Designing a minibinder against flagellar protein FlgN

The target is the flagellar protein FlgN from Helicobacter.

Target sequence: MLHQYLKDAICELKKLIELTQTDIADLSEAKNEVIFQRLPYKESLIKSFEQKKSLIDSAMVTLRDNNPQKSLSDLLDQEALDLLDELKIALKELKELNKGYAKSVYAVNEFYTSLLRKIVPHENNGYGGYAKPQQSFLTIQV

Starting binder sequence: EIFKQLRKILKMQRKERMAQKAAFNWYKLLGDEALAKEAKEEEKELEEEEEEDEEFEEEIEEEEEQ

Folding the sequences together gives this model.
């Protein structure tokens, strides 16, 4: 039913928010292994959210097709509209959180790239690139 | 190795971003102009983030070539 699909989607987004907050904290502590261990669970939540989105889409299309002269906001009851608003808030929160997370990933990448340039005898004279050693140095003890 | 892990994290973020972008479409369909404008703005921001991430992912893949 539409209300249950909306509730499930909200729950999945909130779980993603919590997991992403944890990922950001773990990234700042260089705990990449635990972030990697959570990826399958995060992927399953995203997939489940996409499935709920498909079900919600179908329900909205059906409502609109049966009442083409009315807007969806006129066709949905107040509970559904409230749930959609809560879902919007969660979507915006997750977007902002993920924006920050991506910046942290970029910063970590730049940090390791800079370390590699210091270890590998490489002169940047505008020809691009640097000699890459075996990646054994990048294995970090936790 | 670390670059492999970073790339996988970014790939997950891309999947999540695409799902979020698709979901904002609901608010464009509700018939409320303020919500539709808000949703388009959020989608634009997500598209800009996707472009930055895609460019960055290409850089990681080039660095990963050994």
């Amino acid at each position: 039913m539409l209300h249950q699909y909306l509730k499930d989607a909200i729950c999945e987004l909130k779980k993603l928010i919590e997991l992403t907050q944890t990922d950001i904290a773990d990234l700042s502590e260089a705990k990449n292994e635990v972030i990697f261990q959570r990826l399958p669970y995060k992927e399953s939540l995203i997939k489940s959210f996409e499935q709920k989105k498909s079900l919600i889409d179908s329900a909205m299309v059906t409502l609109r097709d049966n009442n083409p002269q009315k807007s969806l906001s006129d066709l949905l009851d107040q509970e559904a509209l409230d749930l959609l608003d809560e879902l919007k808030i969660a979507l915006k929160e997750l977007k902002e959180l993920n924006k920050g997370y991506a910046k942290s990933v970029y910063a970590v990448n730049e940090f390791y790239t800079s370390l590699l340039r210091k270890i590998v005898p490489h002169e940047n004279n505008g020809y691009g690139g640097y000699a890459k050693p075996q990646q054994s140095f990048l294995t970090i003890q936790v | 190795e670390i670059f492999k892990q970073l790339r996988k994290i970014l790939k997950m973020q891309r999947k999540e971003r695409m799902a979020q972008k698709a979901a904002f479409n609901w608010y464009k369909l509700l018939g409320d102009e303020a919500l539709a404008k808000e949703a388009k703005e959020e989608e634009k921001e997500l598209e800009e983030e996707e472009e930055e991430d895609e460019e960055f992912e290409e850089e990681i893949e080039e660095e990963e070539e050994q």

All structures here, and the effects of every sequence change, are computed predictions rather than measurements.

With the replacement E52K, the binder is predicted to grip the target better. Position 52, in the binder's second helix, only grazes the target's Tyr106 as either glutamate or lysine, so its contacts do not explain the gain. This variant becomes the working design.

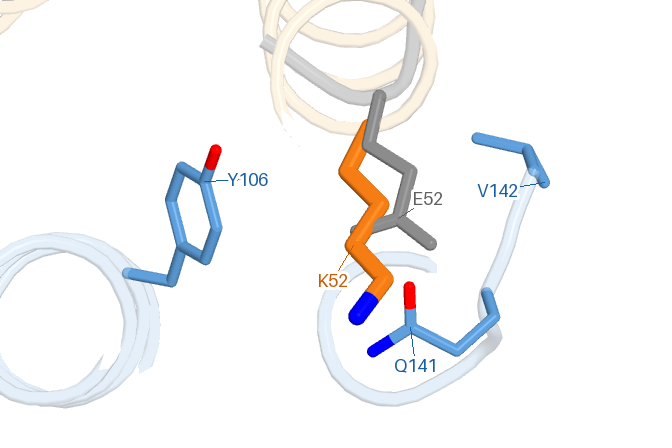
E52K near the target's Tyr106, with the old side chain in gray, the new one in orange and target residues in blue. Dashes in these pictures mark polar contacts in a single prediction; the text goes by what most predictions agree on, which may be fewer bonds.

The E55N, E63L variant is expected to bind about as well as the working design. Both replacements lie in the second helix. Position 55 has no lasting target contact in either form, while Leu63 rests against the target's Thr113, which Glu63 only brushed. Neither replacement is kept.

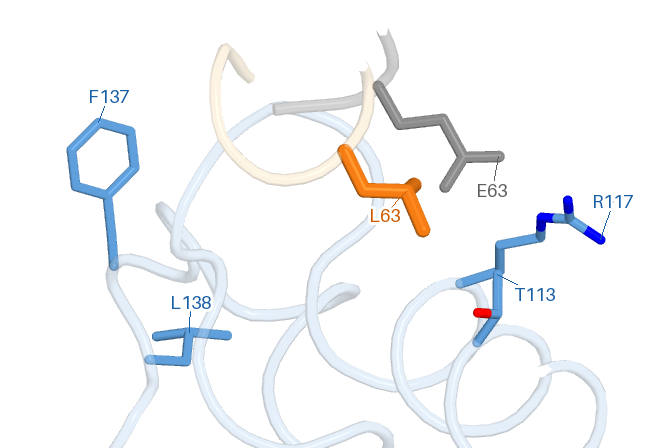
E63L beside the target's Thr113 and Arg117.

For R17F with D53A, the computed verdict is improved binding. Arg17, in the first helix, had no stable partner, whereas Phe17 lies against the target's Asn98 and Lys99. Position 53 keeps its hydrogen bond to the target's Tyr106, which uses the binder's backbone. The new aromatic contact may help, but the two effects cannot be separated. Both replacements are carried forward.

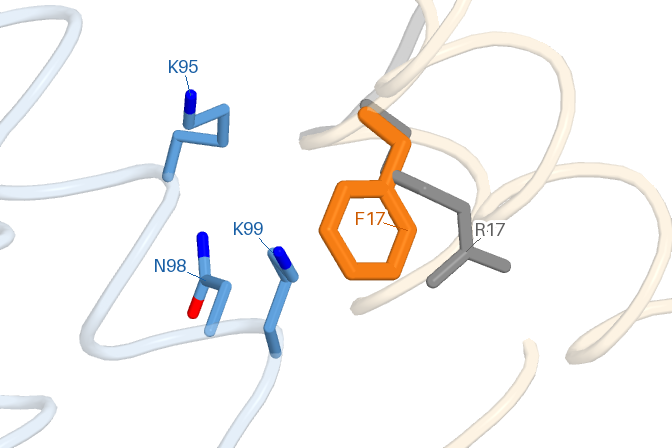
R17F with the target's Lys95, Asn98 and Lys99.

Predicted affinity after L30V and L46A is greatly reduced. Leu30, late in the first helix, touches the target's Leu72 and Leu84 and forms backbone hydrogen bonds with its Ser73. Val30 touches more of this hydrophobic patch but loses those bonds. In the second helix, Ala46 scarcely reaches the target's Lys95, against which Leu46 rested. Either loss could be responsible, and the working design stands.

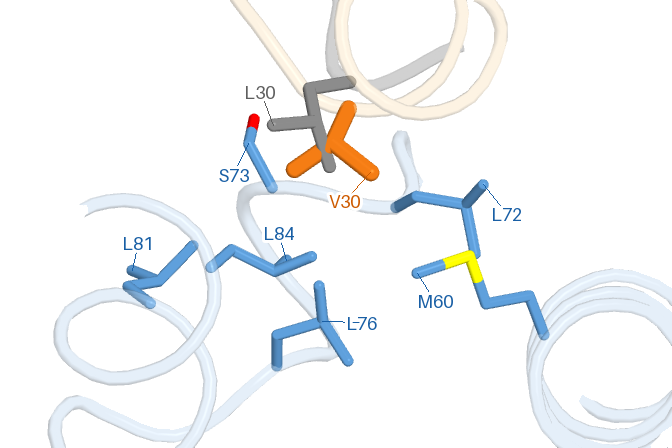
L30V among the target's Met60, Leu72, Ser73, Leu76 and Leu84.

With L29D and E38K, the modelled grip is far worse, and no reliable bound arrangement emerges. The binder's Leu29 only skimmed the target's Arg64 and Leu72, but its Glu38 formed salt bridges with the target's Lys88 and Lys92. A lysine there would face like charges, a plausible cause, although Asp29 may contribute. The pair is discarded.

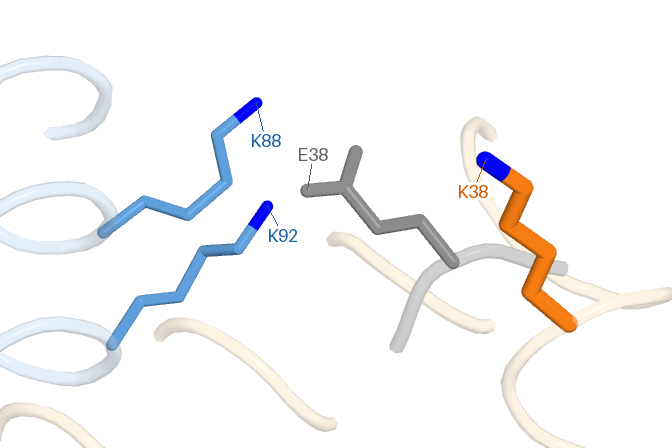
E38K near the target's Lys88 and Lys92, with the variant superimposed on the earlier design's pose.

The E16A variant is predicted to bind more avidly than the working design. The binder's Glu16 formed a salt bridge with the target's Lys42, touched its Ile46 and hydrogen-bonded to its Asn98. Ala16 makes only light contact, and the binder's Gln13 takes over as partner to Lys42 and Asn98. Burying a carboxylate beside a hydrophobic residue may have cost more than its bonds repaid. Ala16 is retained.

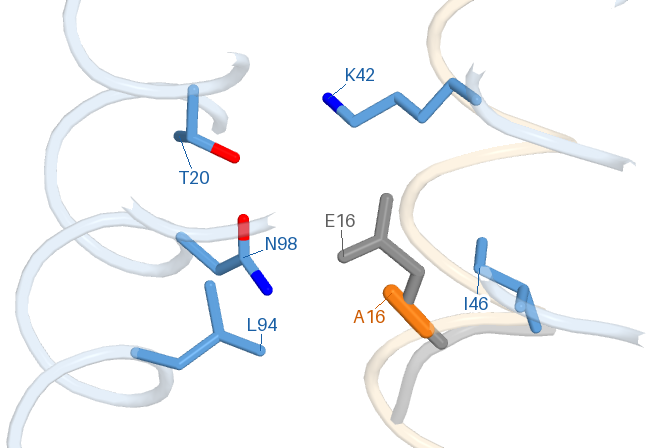
E16A with the target's Lys42, Ile46, Leu94 and Asn98.

For A23M with F24A, the computed verdict is weaker binding. In the first helix, Ala23 sat against the target's Phe49 and Leu91; Met23 leaves Phe49 and lies against Leu84, Leu87, Lys88 and Leu91. Ala24 gives up the contacts that Phe24 made with the target's Leu91 and Lys92. Moving bulk between these neighbours appears to fit the surface less well, and neither change is adopted.

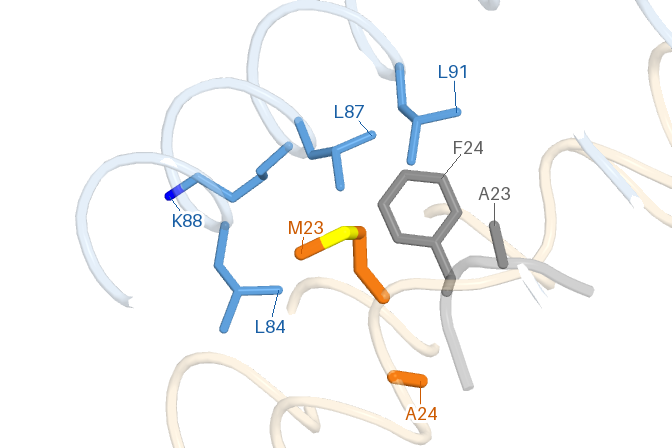
A23M and F24A by the target's Leu84, Leu87, Lys88 and Leu91, with the old binder superimposed on the new pose.

Predicted affinity after L6A and L30M is essentially unchanged. Shortening the binder's Leu6 loses the target's Val108 but keeps Asn109. Met30 holds the hydrophobic contacts of Leu30, adds the target's Leu76 and preserves a backbone hydrogen bond to Ser73. Unlike valine, methionine is unbranched at the beta carbon, which may suit that backbone geometry. The working design stays as it is.

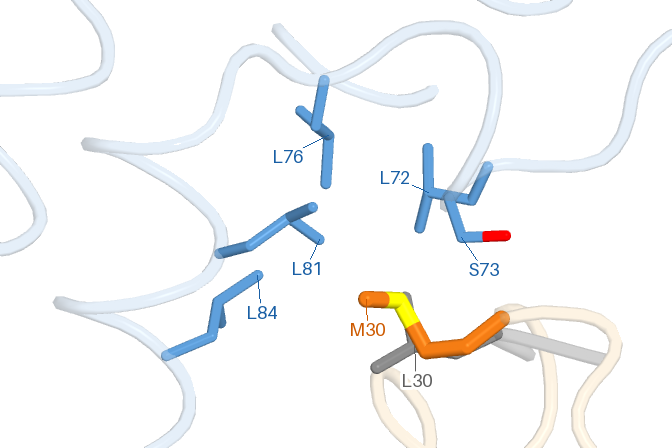
L30M among the target's Leu72, Ser73, Leu76 and Leu84.

With Q20I, the binder is expected to grip better. Gln20, in the first helix, lay against the target's Leu91 and Leu94 and hydrogen-bonded to the backbone of its Lys95. Ile20 gives up that bond and makes nonpolar contact with all of these residues. A site lined by leucines probably suits a hydrocarbon better than an amide. Ile20 joins the working design.

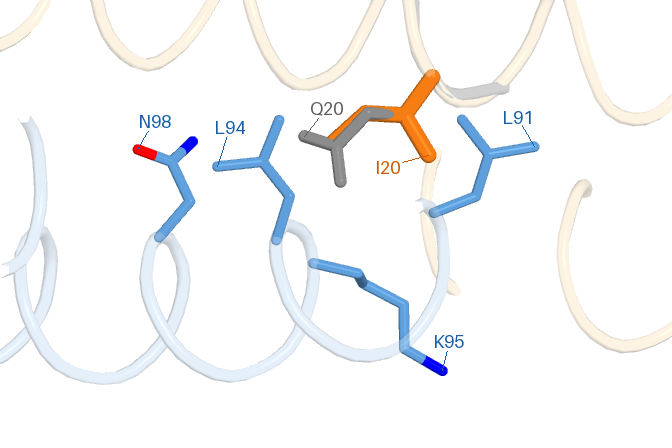
Q20I facing the target's Leu91, Leu94 and Lys95.

The Q13H, A53W variant is predicted to bind far less avidly than the working design. Like Gln13, the binder's His13 touches the target's Asn98, Tyr101 and Ala102, but it lacks the hydrogen bond to the Tyr101 backbone. Its Trp53 also reaches Ala102, where Ala53 merely brushed Tyr106. The binder's Leu10 and Lys52 lose contact with Tyr106, suggesting crowding by one or both rings. Both are dropped.

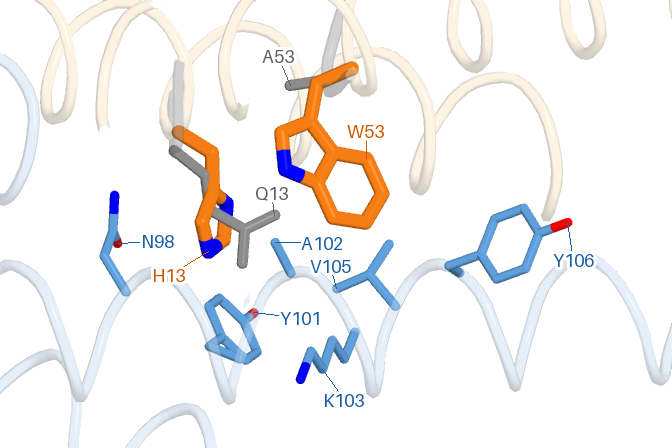
Q13H and A53W around the target's Asn98, Tyr101, Ala102 and Tyr106.

For E45R, the computed verdict is much weaker binding. Glu45, in the second helix, formed salt bridges with the target's Lys95 and Lys99, despite lying near its Glu96. Arg45 loses these and hardly reaches Lys99. This single replacement suggests that the lysines' positive charge dominates here and calls for an acidic partner. Glu45 stays.

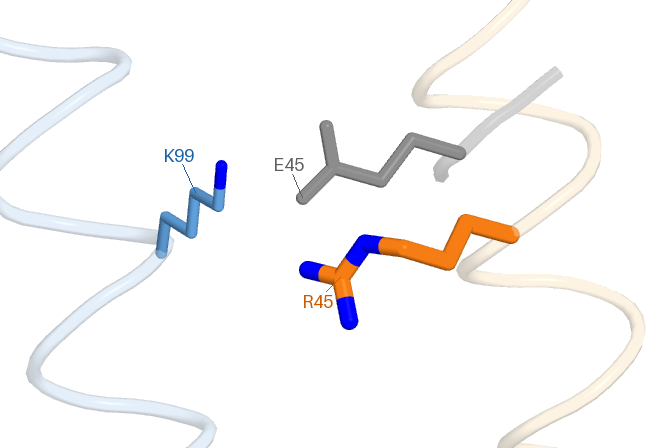
E45R near the target's Lys99, with the old binder superimposed on the new pose.

Predicted affinity after Y27H is reduced. The binder's Tyr27 lay against the target's Leu84 and Lys88 and hydrogen-bonded to the backbone of each. His27 keeps only the bond to Leu84 and the nonpolar contact with Lys88. The smaller, more polar ring apparently covers this site less well, so tyrosine remains.

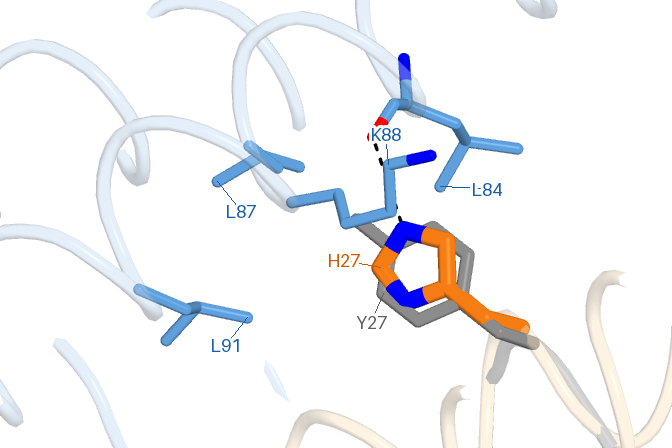
Y27H beside the target's Leu84, Leu87, Lys88 and Leu91.

With E1N and M12V, the modelled grip is better. The binder's first residue has no settled target contact either way. In the first helix, Val12 keeps the contacts of Met12 with the target's Leu39, Lys42 and Glu43, but no longer reaches Ile46. A shorter, less flexible side chain might be cheaper to immobilize, though the contacts do not show which replacement helps. Both enter the working design.

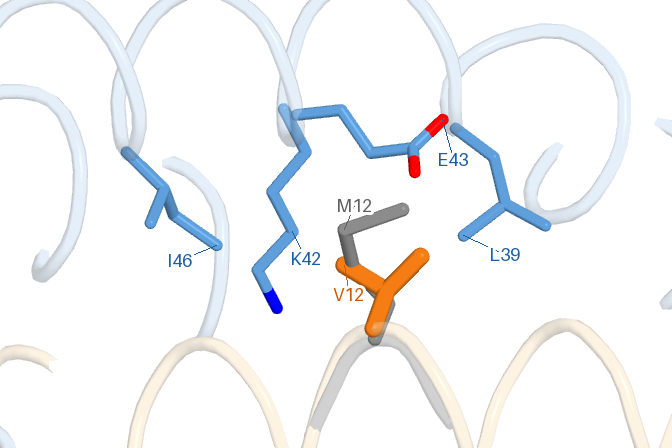
M12V with the target's Leu39, Lys42, Glu43 and Ile46.

The A16L, E64L variant is expected to bind about as well as the working design. The binder's Leu16 nestles against the target's Ile46, Leu94 and Asn98, more fully than alanine did, while position 64 remains without a regular partner. The earlier gain at position 16 therefore probably reflects removal of the glutamate more than a need for small size. Neither replacement is kept.

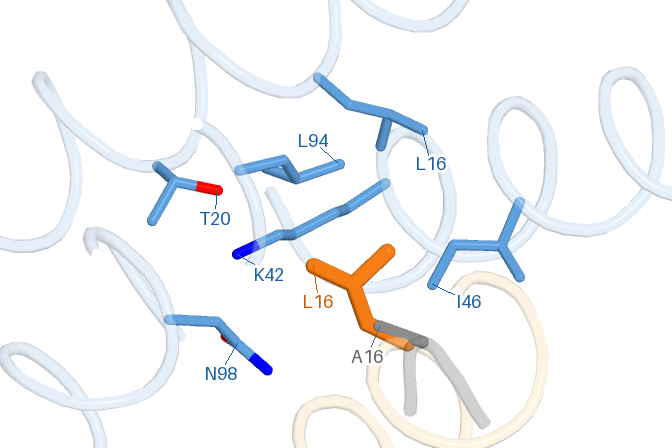
A16L with the target's Ile46, Leu94 and Asn98.

For F56V, the computed verdict is steady binding. Phenylalanine and valine at this second-helix position both touch the target's Tyr106, so an aromatic ring seems unnecessary. The working design keeps Phe56.

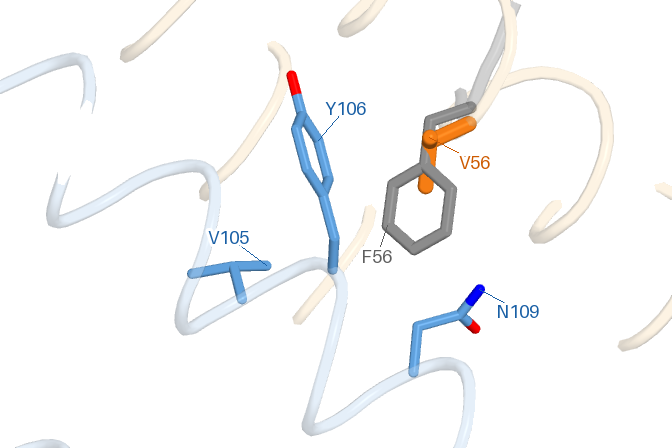
F56V beside the target's Val105, Tyr106 and Asn109.

Predicted affinity after Q13N is about the same. The binder's shorter Asn13 withdraws from the target's Tyr101 and Ala102 but adds hydrogen bonds to its Asn98. Lost surface contact and new polar bonds may roughly balance, and Gln13 stays.

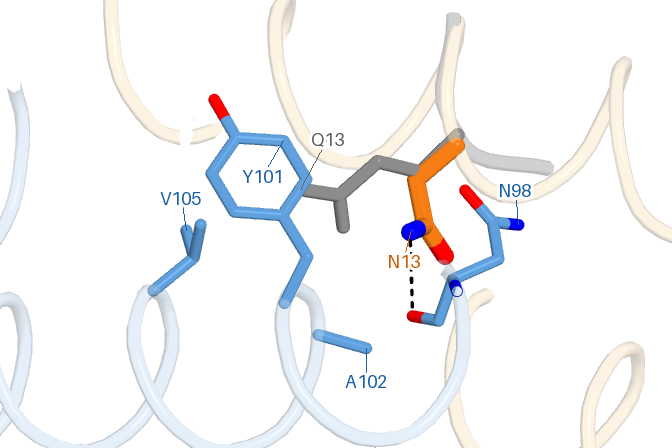
Q13N with the target's Asn98, Tyr101 and Ala102.

With Q13N and W26L together, the binder is expected to grip about the same. Its Asn13 again bonds to the target's Asn98. Trp26, in the first helix, spanned the target's Phe49, Lys53, Ile56, Met60, Leu84 and Leu87 and hydrogen-bonded to Asp57; Leu26 touches only Lys53, Ile56 and Asp57. Since Q13N alone made little difference, the smaller residue seems tolerated, perhaps because the binder's Leu29 now meets the target's Met60 and Val61. The pair is not adopted.

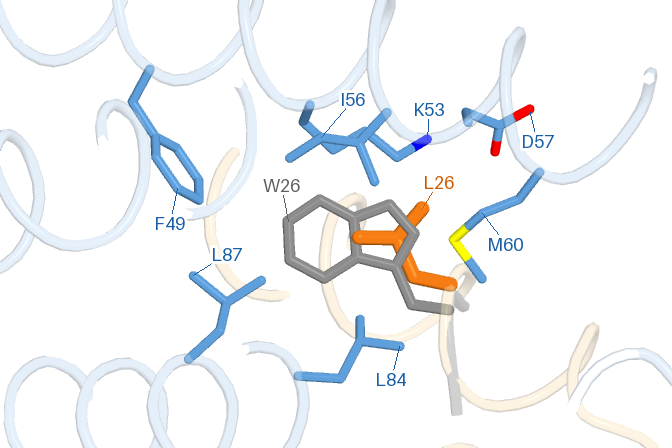
W26L among the target's Phe49, Lys53, Ile56, Asp57, Met60, Leu84 and Leu87.

The best design overall carries E1N, M12V, E16A, R17F, Q20I, E52K and D53A. It has a confidently modelled interface and is predicted to bind far better than the starting binder.

Final binder sequence: NIFKQLRKILKVQRKAFMAIKAAFNWYKLLGDEALAKEAKEEEKELEEEEEKAEEFEEEIEEEEEQ

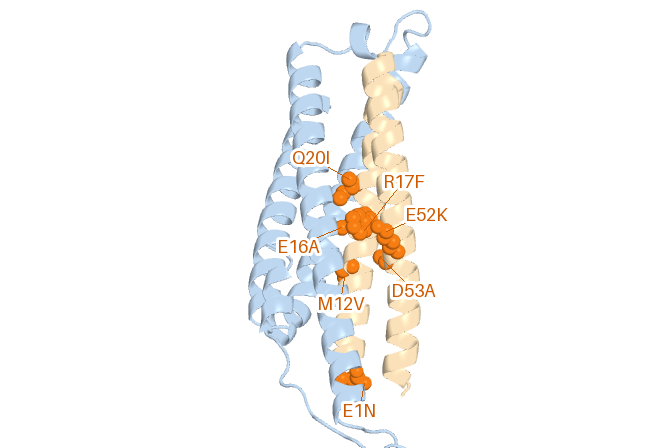
The final complex, with the target in pale blue, the binder in pale orange and side chains that differ from the start as orange spheres.

Against FlgN, the predictions favor a largely nonpolar face on the binder's first helix. Position 20 does better with isoleucine than glutamine against the target's Leu91 and Leu94, and position 16 takes alanine or leucine in preference to glutamate. Binder position 27 prefers tyrosine to histidine. Evidence from paired replacements, which is less certain, supports Val12, Phe17, a small residue at 23 beside Phe24, and leucine or methionine at 30 with backbone bonding to the target's Ser73. Binder position 13 accepts either amide side chain, while Trp26 and Phe56 appear able to shrink.

On the second helix, the predictions favor acidic side chains facing the target's lysines: Glu45 opposite Lys95 and Lys99, and probably Glu38 opposite Lys88 and Lys92. They argue against positive charge at those binder positions, against combining rings at 13 and 53, and against pairing Val30 with Ala46.